# Nanobody mutations at the surface of an EfeO-type cupredoxin-like domain

The target was a bacterial EfeO-type cupredoxin-like domain-containing protein. The site comprised the face of two strands, a proline-containing loop and the C-terminal tail. All structures and effects on binding described here came from computation, and none was measured experimentally.

Target sequence: MAVLGLLLLPGLSTAGPSDDVPTPQQQEQRIELLMRNYDFALSDPRPIRFGVPTVIILRNQDIVPHGFQSSALPTLRIRAQGEGLTAYGIGIEGFHVDPGKTLVLHFVPESNARLTFRCDLHPQMKGELFVLEIPSA

Starting nanobody (VHH) sequence: QVQLVESGGGLVQPGGSLRLSCAASGSISGFDLTGWYRQAPGEQRESVASMTSSGKTYYADSVKGRFTISRDNAKNTVALQMNSLKPEDTAVYYCHALLKRRGKYYEYWGQGTQVTVSS

Folding the sequences together gives this model.
Amino acid sequence: MAVLGLLLLPGLSTAGPSDDVPTPQQQEQRIELLMRNYDFALSDPRPIRFGVPTVIILRNQDIVPHGFQSSALPTLRIRAQGEGLTAYGIGIEGFHVDPGKTLVLHFVPESNARLTFRCDLHPQMKGELFVLEIPSA
Amino acid sequence: QVQLVESGGGLVQPGGSLRLSCAASGSISGFDLTGWYRQAPGEQRESVASMTSSGKTYYADSVKGRFTISRDNAKNTVALQMNSLKPEDTAVYYCHALLKRRGKYYEYWGQGTQVTVSS
Repeated sequence: MAVLGLLLLPGLSTAGPSDDVPTPQQQEQRIELLMRNYDFALSDPRPIRFGVPTVIILRNQDIVPHGFQSSALPTLRIRAQGEGLTAYGIGIEGFHVDPGKTLVLHFVPESNARLTFRCDLHPQMKGELFVLEIPSA
Repeated sequence: QVQLVESGGGLVQPGGSLRLSCAASGSISGFDLTGWYRQAPGEQRESVASMTSSGKTYYADSVKGRFTISRDNAKNTVALQMNSLKPEDTAVYYCHALLKRRGKYYEYWGQGTQVTVSS
């Protein structure tokens, strides 16, 4: 006597909308920038690309407030997120970050640049970040 | 006009060493950033090593501890010392610079030098 087994396999014959289009490759560039010992430290000093959504994570690891000011900022559309606050717009010249706090900046750099920045509270505290076009083959 | 000319490429066995050099027509100390990129066939050009005007350096993870970028202002050159070479380092290597001219930043590239790592 043969016993006929019933196979109940749920058929997923239809691909979802994402199967025909690769998962969007949102290149987001994230930069951790430490404010420590009255200096700026980039964990990765690698140049960033223009035209790519960019996130700077500013962490104040000192016991005093520090600034992040750049002549490049006023021309950028920035979204800044801090504890209990989001600011956004064009024309922002700089930020202050309280001791032990983190500020997250979102923007899209638009051209080749050397982005110089400084702490307006401690004039010798300066840094830089390079923006390049990375050629594709 | 800024011109960059690479030299020092060639064929080398795995585990070997090469030193690439890049001669600049302008002052190398005047570049805001200088460095080396590479491109293997069918791949995108990738950053290998860079140096800022203040002397800070960056290396791709794949080359850290094996490659060293240096600048010689007296010879007006930037160099890449490549040790412990692997077949995956095979590529055309390009010298690169960023320079501010008349208020704008421009990138400059050399013609490239072939590095082949093969037994």

Residues were numbered sequentially along each chain, without an antibody numbering scheme. In the starting model, binder L33, T52, H96 and L98 covered the hydrophobic target pair F130 and L132. Around them, binder D32 and Y105 met target R114, binder Y58 touched target P45, and binder E107 and W109 lay along the tail. Each variant was made from and compared with the reference, meaning the best design at that point.

## CDR2 and CDR1 contacts

Mutation of S to F at position 50, in CDR2, raised computed binding. Binder S50 had made no consistent contact, whereas F50 lay against target R46 and P47 in a shifted pose. The ring probably supplied a nonpolar surface for the proline and the arginine's carbon chain, which serine was too small to offer. This variant became the reference.

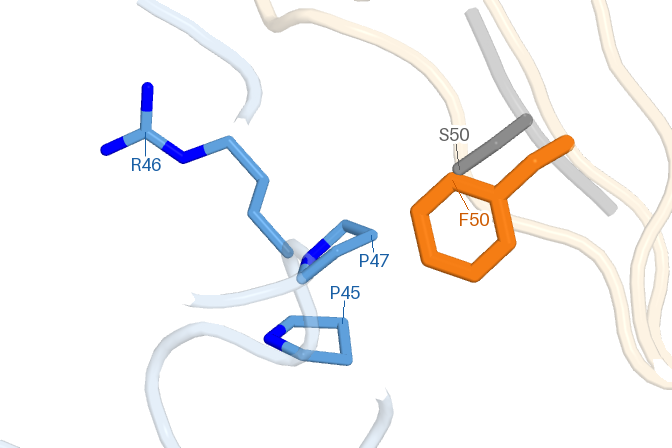
S to F at binder position 50, with the old side chain in gray, the new one in orange and target P45, R46 and P47 in blue. Here and below, any dashes link polar atoms that lie close in one sampled model; the text follows the consensus of the predictions, so the two can differ.

With D to L at position 32, in CDR1, the nanobody was predicted to bind worse. Binder D32 had formed a salt bridge with target R114, while L32 only grazed R114 and F130. Binder L33 also lost target L132, and new contacts from binder Y37 to target I134 and binder S47 to target R46 apparently did not compensate. Either loss could have contributed, and D32 was retained.

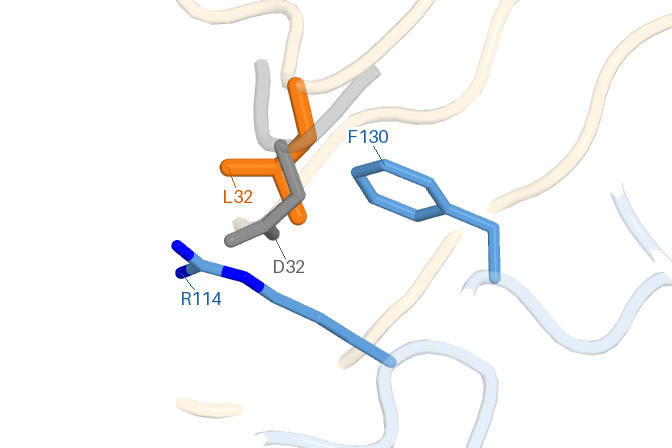
D to L at binder position 32, beside target R114 and F130.

## CDR3 and the flanks of the site

A variant combining Y to W at position 58 with E to D at position 107 came out ahead in the prediction. In CDR2, W58 kept the tyrosine's contact with target P45 and added R46. In CDR3, D107 still touched target L132 and hydrogen-bonded to the E133 backbone, but it also gained a hydrogen bond to target N112. The shorter acid no longer held its charge close to that of target E133, which may have eased repulsion.

In the framework, binder R45 reached target I134, binder S47 met target R46, and binder W109 gained a hydrogen bond to the target E133 backbone. The gain could not be assigned to either mutation alone, and both were carried into the new reference.

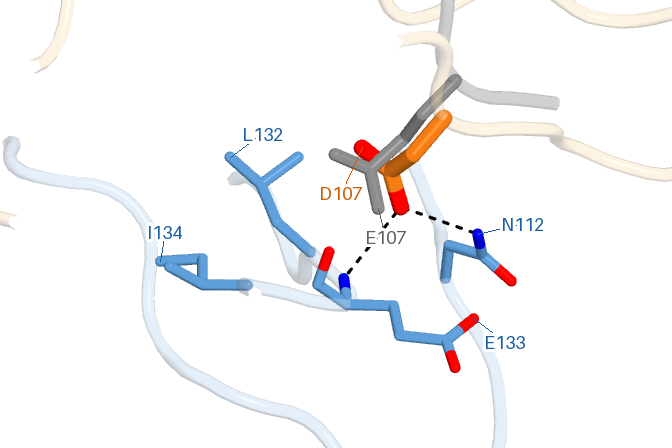
E to D at binder position 107, with target N112, L132, E133 and I134.

Changing Y to F at position 105 left computed binding about the same. Both rings rested on target N112, A113 and R114, suggesting that the ring mattered here and the hydroxyl added little. The reference kept Y105.

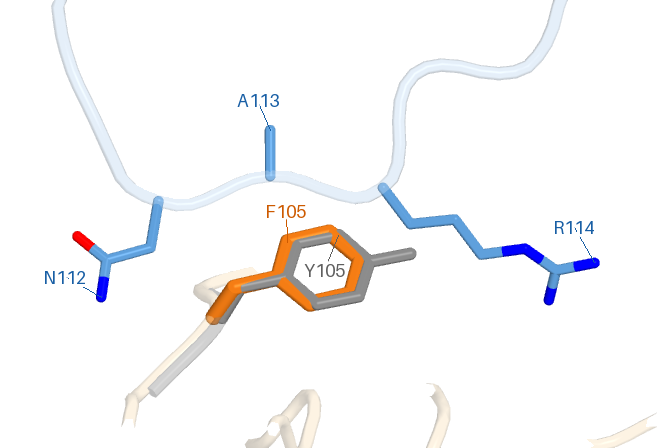
Y to F at binder position 105, next to target N112, A113 and R114.

The predicted effect of D to N at position 107 was neutral. The amide preserved the hydrogen bonds to target N112 and the E133 backbone, although its packing moved from L132 and E133 to N112, and binder L33 lost target L132. A short hydrogen-bonding side chain thus seemed sufficient, even without a charge. D107 stayed in the reference.

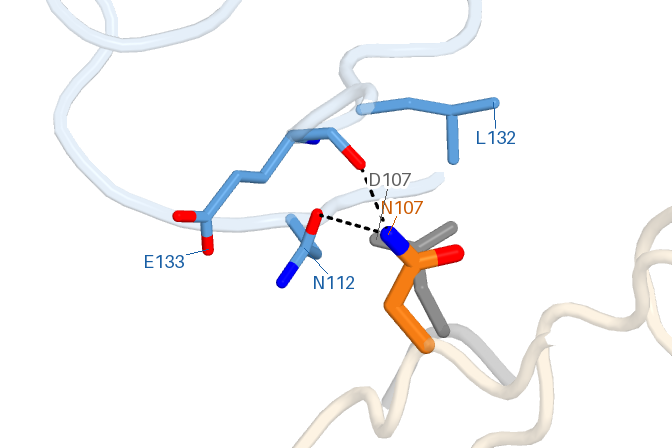
D to N at binder position 107, shown with target N112, L132 and E133.

## The proline loop and the strand face

When F to L at position 50 was paired with Y to E at position 105, computed binding went down sharply. Binder F50 had spanned target P45, R46 and P47, but L50 reached only R46. Binder E105 formed a salt bridge with target R114 while giving up the tyrosine's contacts with N112 and A113.

Elsewhere, binder L33 moved from target L132 to P47, binder T52 moved from target F130 to P45, and binder D32 lost its packing against target R114. Binder K56 gained a hydrogen bond to the target L42 backbone. The new polar contacts appeared to be a poor exchange for the lost packing, and neither mutation was kept.

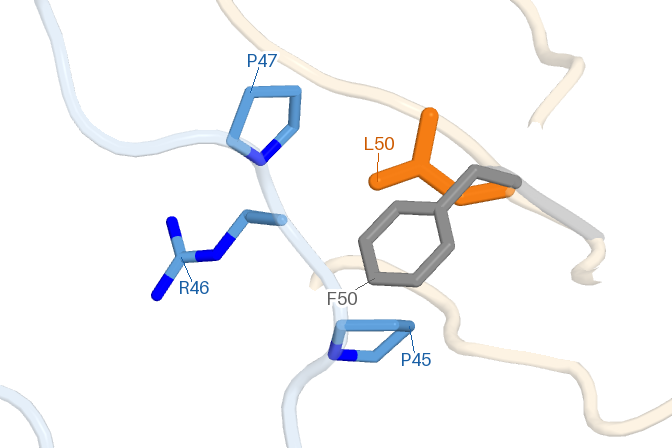
F to L at binder position 50 near target P45, R46 and P47, with the old binder laid onto the new pose.

The combination of L to G at position 33 and F to W at position 50 came out far behind in the prediction. Binder L33 had covered target F130 and L132, whereas glycine made no lasting contact. The nanobody adopted a different pose, in which W50 retained only target P45. Glycine may have left a hydrophobic gap, or the indole may have been too bulky for the loop, but the two effects were not separated. The variant was discarded.

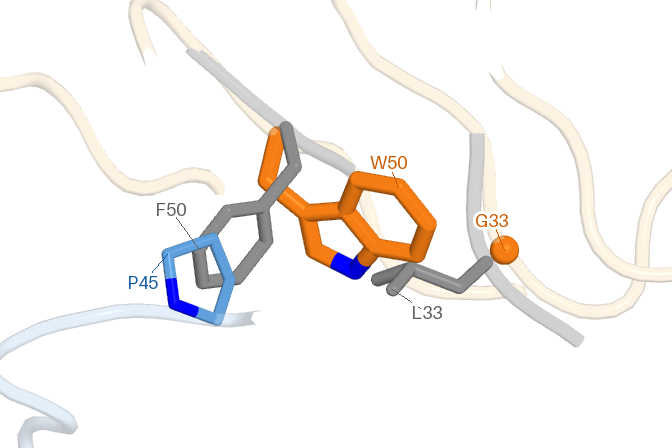
F to W at binder position 50 and L to G at position 33, with target P45 and the old binder superimposed on the new pose.

Together, D to L at position 32 and D to E at position 107 had a strongly negative predicted effect. The pose was different, with binder L32 against target F130 and the salt bridge to target R114 gone. Binder E107 still touched target L132 and paired with target R49, but lacked the hydrogen bonds to N112 and the E133 backbone. Changing both polar contacts at once may have destabilized the earlier orientation. The reference was unchanged.

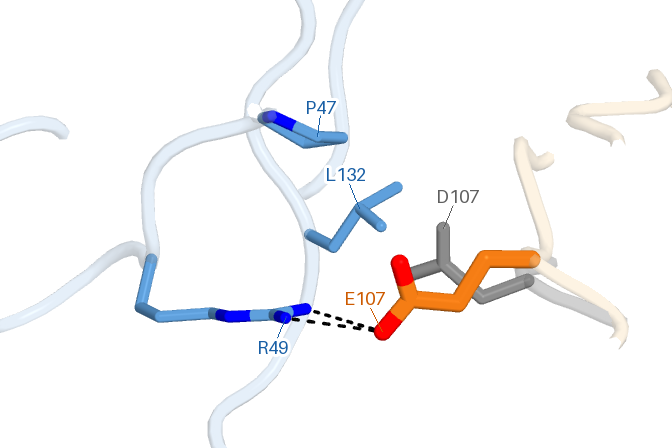
D to E at binder position 107 with target P47, R49 and L132, the old binder being overlaid on the new pose.

A variant with Y to K at position 105 was predicted to bind far worse and was set aside. The tyrosine had lain across target N112, A113 and R114, but the lysine variant could not be placed reliably, so its contacts offered no explanation. Loss of the ring and a positive charge near target R114 were plausible causes.

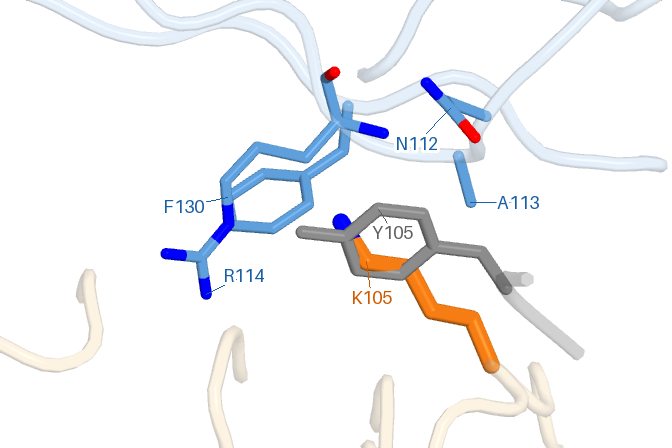
Y to K at binder position 105, with target N112, A113, R114 and F130.

## The CDR2 aromatic pair

Introducing W to N at position 58 along with D to N at position 107 made little difference to computed binding. Binder N58 touched target P45 but no longer R46, and binder N107 again held the hydrogen bonds to target N112 and the E133 backbone. A large ring at position 58 therefore seemed dispensable, at least in this combination. Neither mutation was adopted.

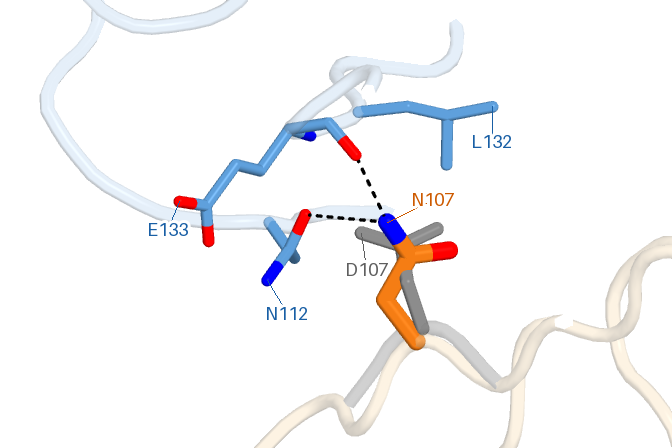
D to N at binder position 107, alongside target N112, L132 and E133.

On its own, W to F at position 58 came out level with the reference in the prediction. The smaller ring also kept target P45 and lost R46, supporting the inference that the extra reach of tryptophan contributed little. W58 remained in place.

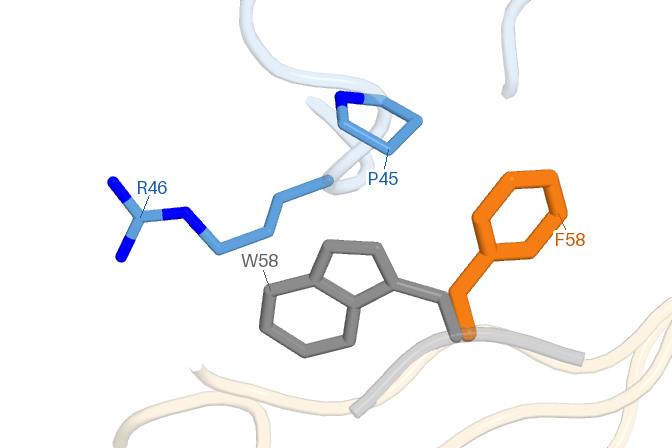
W to F at binder position 58, beside target P45 and R46.

Computed binding fell steeply with F to L at position 50 alone. Of target P45, R46 and P47, the leucine retained only P47. Farther away, binder L33 and D107 both lost target L132, and D107 lost its hydrogen bond to the target E133 backbone. Hydrophobicity alone was evidently insufficient, and the broad phenyl ring may have helped to seat the rest of the interface. The mutation, which was rejected, could by itself have accounted for the large drop when it was paired with E105.

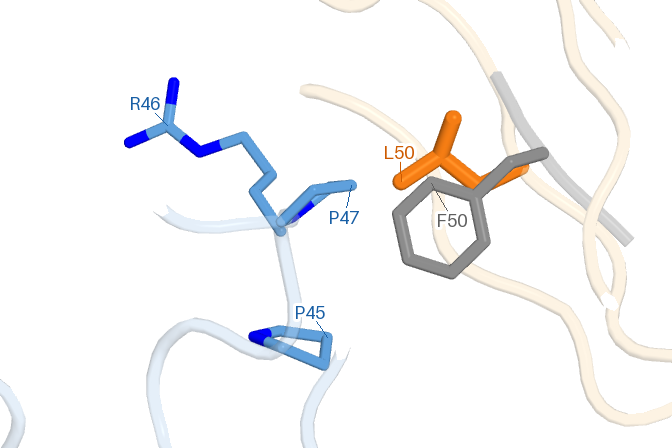
F to L at binder position 50, with target P45, R46 and P47.

## CDR3 and the surroundings of target R114

For Y to D at position 105, the predicted effect was large and negative. Binder D105 touched target A113 and hydrogen-bonded to the R114 backbone, but lost the tyrosine's packing against N112 and R114. A charge complementary to arginine apparently could not replace the flat surface of a ring, and Y105 was kept.

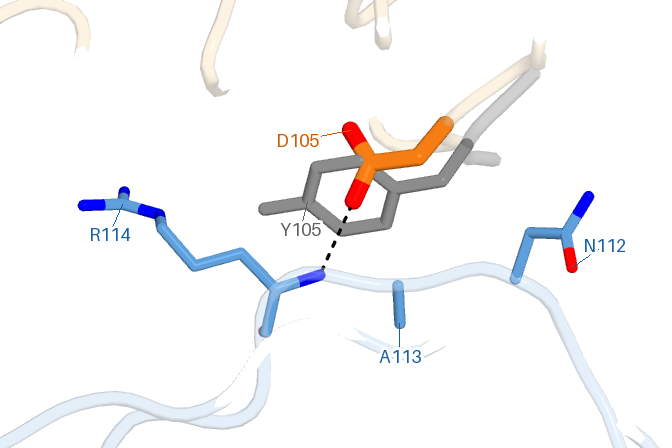
Y to D at binder position 105, near target N112, A113 and R114.

The variant carrying Y to I at position 106 and D to M at position 107 was predicted to bind worse. Binder residue 106 only brushed target N112 in either form. Binder M107 lay against target L132 without the aspartate's hydrogen bonds. Binder R45 lost target I134 and binder H96 lost target L132, although binder L98 gained target N112. The missing hydrogen bonds were a likely cause, but an effect of I106 on loop shape could not be excluded. Neither mutation was carried forward.

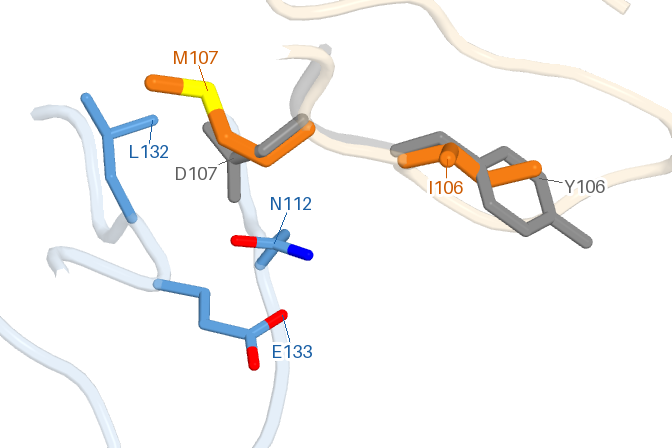
D to M at binder position 107 and Y to I at position 106, with target N112, L132 and E133.

Computed binding was essentially unchanged by D to V at position 32 together with S to F at position 53. Binder V32 lost the salt bridge to target R114 and only skimmed F130. Binder S53 had been in marginal contact with target R114, while F53 found no stable partner, and binder L98 lost target F130. The contacts did not explain why these losses were tolerated, but the result argued against an essential salt bridge at position 32. The reference stood.

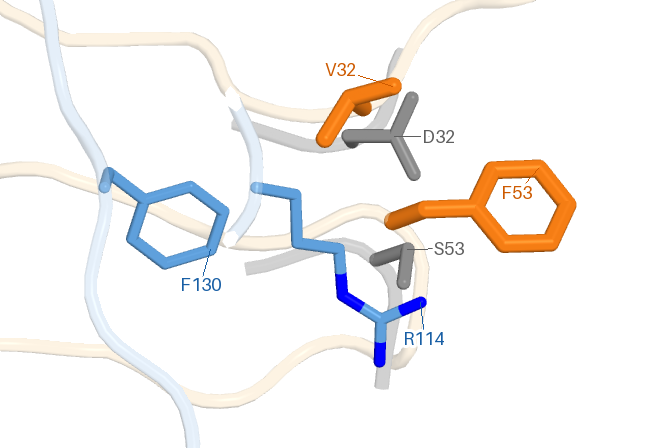
D to V at binder position 32 and S to F at position 53, with target R114 and F130.

With Y to R at position 105 and D to E at position 107, the design came out far behind in the prediction and was dropped. No reliable pose emerged to compare with the packing of binder Y105 and the hydrogen bonds of D107. Arginine might have been repelled by target R114 and glutamate by target E133, but their separate contributions were unknown.

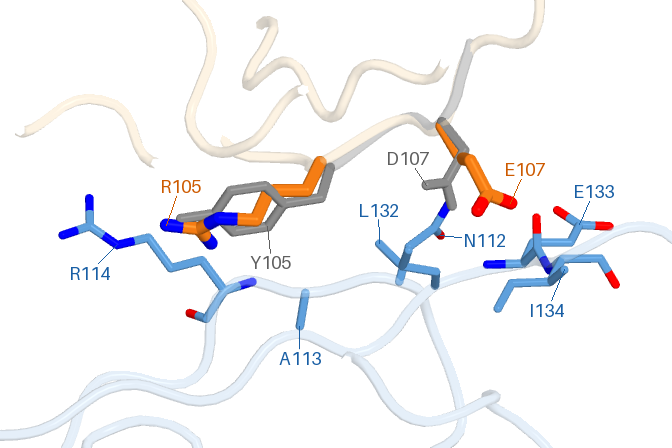
Y to R at binder position 105 and D to E at position 107, laid onto the earlier design's pose with target N112, A113, R114, L132, E133 and I134.

Mutation of L to Y at position 98, in CDR3, greatly lowered computed binding. Binder L98 had sat against target F130 and L132, and the tyrosine variant gave no dependable model of the complex. A larger, rigid side chain with a polar tip may not have fitted this hydrophobic patch. L98 was retained.

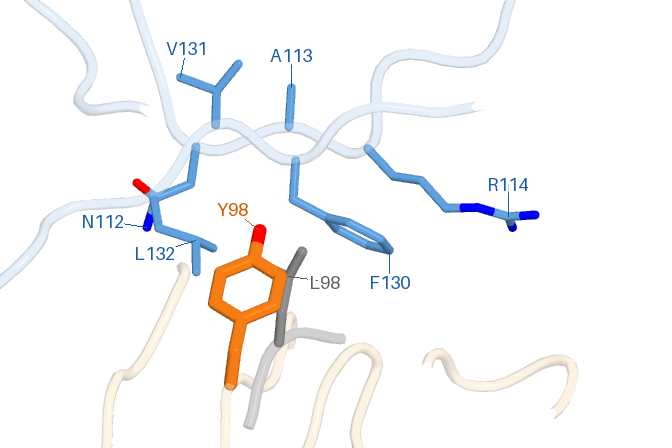
L to Y at binder position 98, with target N112, A113, R114, F130, V131 and L132.

## The whole interface

The best design carried S to F at position 50, Y to W at position 58 and E to D at position 107. It was predicted to bind far better than the starting nanobody, and its interface was modelled with moderate confidence.

Final sequence: QVQLVESGGGLVQPGGSLRLSCAASGSISGFDLTGWYRQAPGEQRESVAFMTSSGKTWYADSVKGRFTISRDNAKNTVALQMNSLKPEDTAVYYCHALLKRRGKYYDYWGQGTQVTVSS

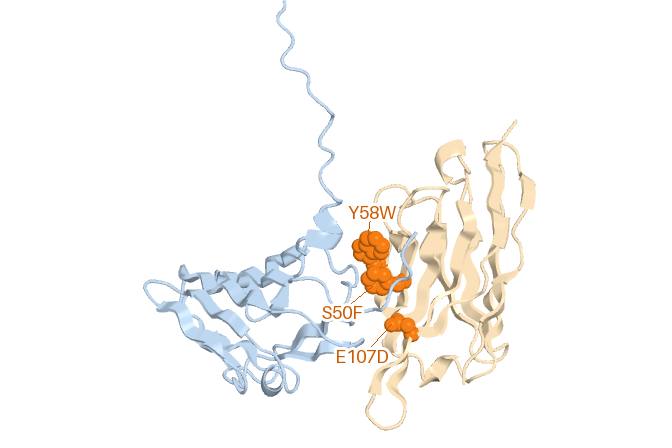
The final complex, with the target in pale blue, the binder in pale orange and the side chains that differ from the start as orange spheres.

The predictions favored a binder with aromatic rings at two places: phenylalanine at position 50 against target P45, R46 and P47, and tyrosine or phenylalanine at position 105 across target N112, A113 and R114. They also favored keeping binder L98 and L33 over target F130 and L132, although L33 was never varied alone. Position 107 was best served by a short polar residue, aspartate or asparagine, able to hydrogen-bond to target N112 and the E133 backbone. Position 58 was permissive, and aspartate was a reasonable but not obligatory choice at position 32.

The single mutations to avoid, according to the predictions, were leucine at position 32 or 50, lysine or aspartate at 105 and tyrosine at 98. Glycine at 33, tryptophan at 50, glutamate or arginine at 105 and longer side chains at 107 were disfavored only on the evidence of paired mutations. Overall, the models favored well-fitted nonpolar packing and hydrogen bonds to the tail over new salt bridges gained at their expense.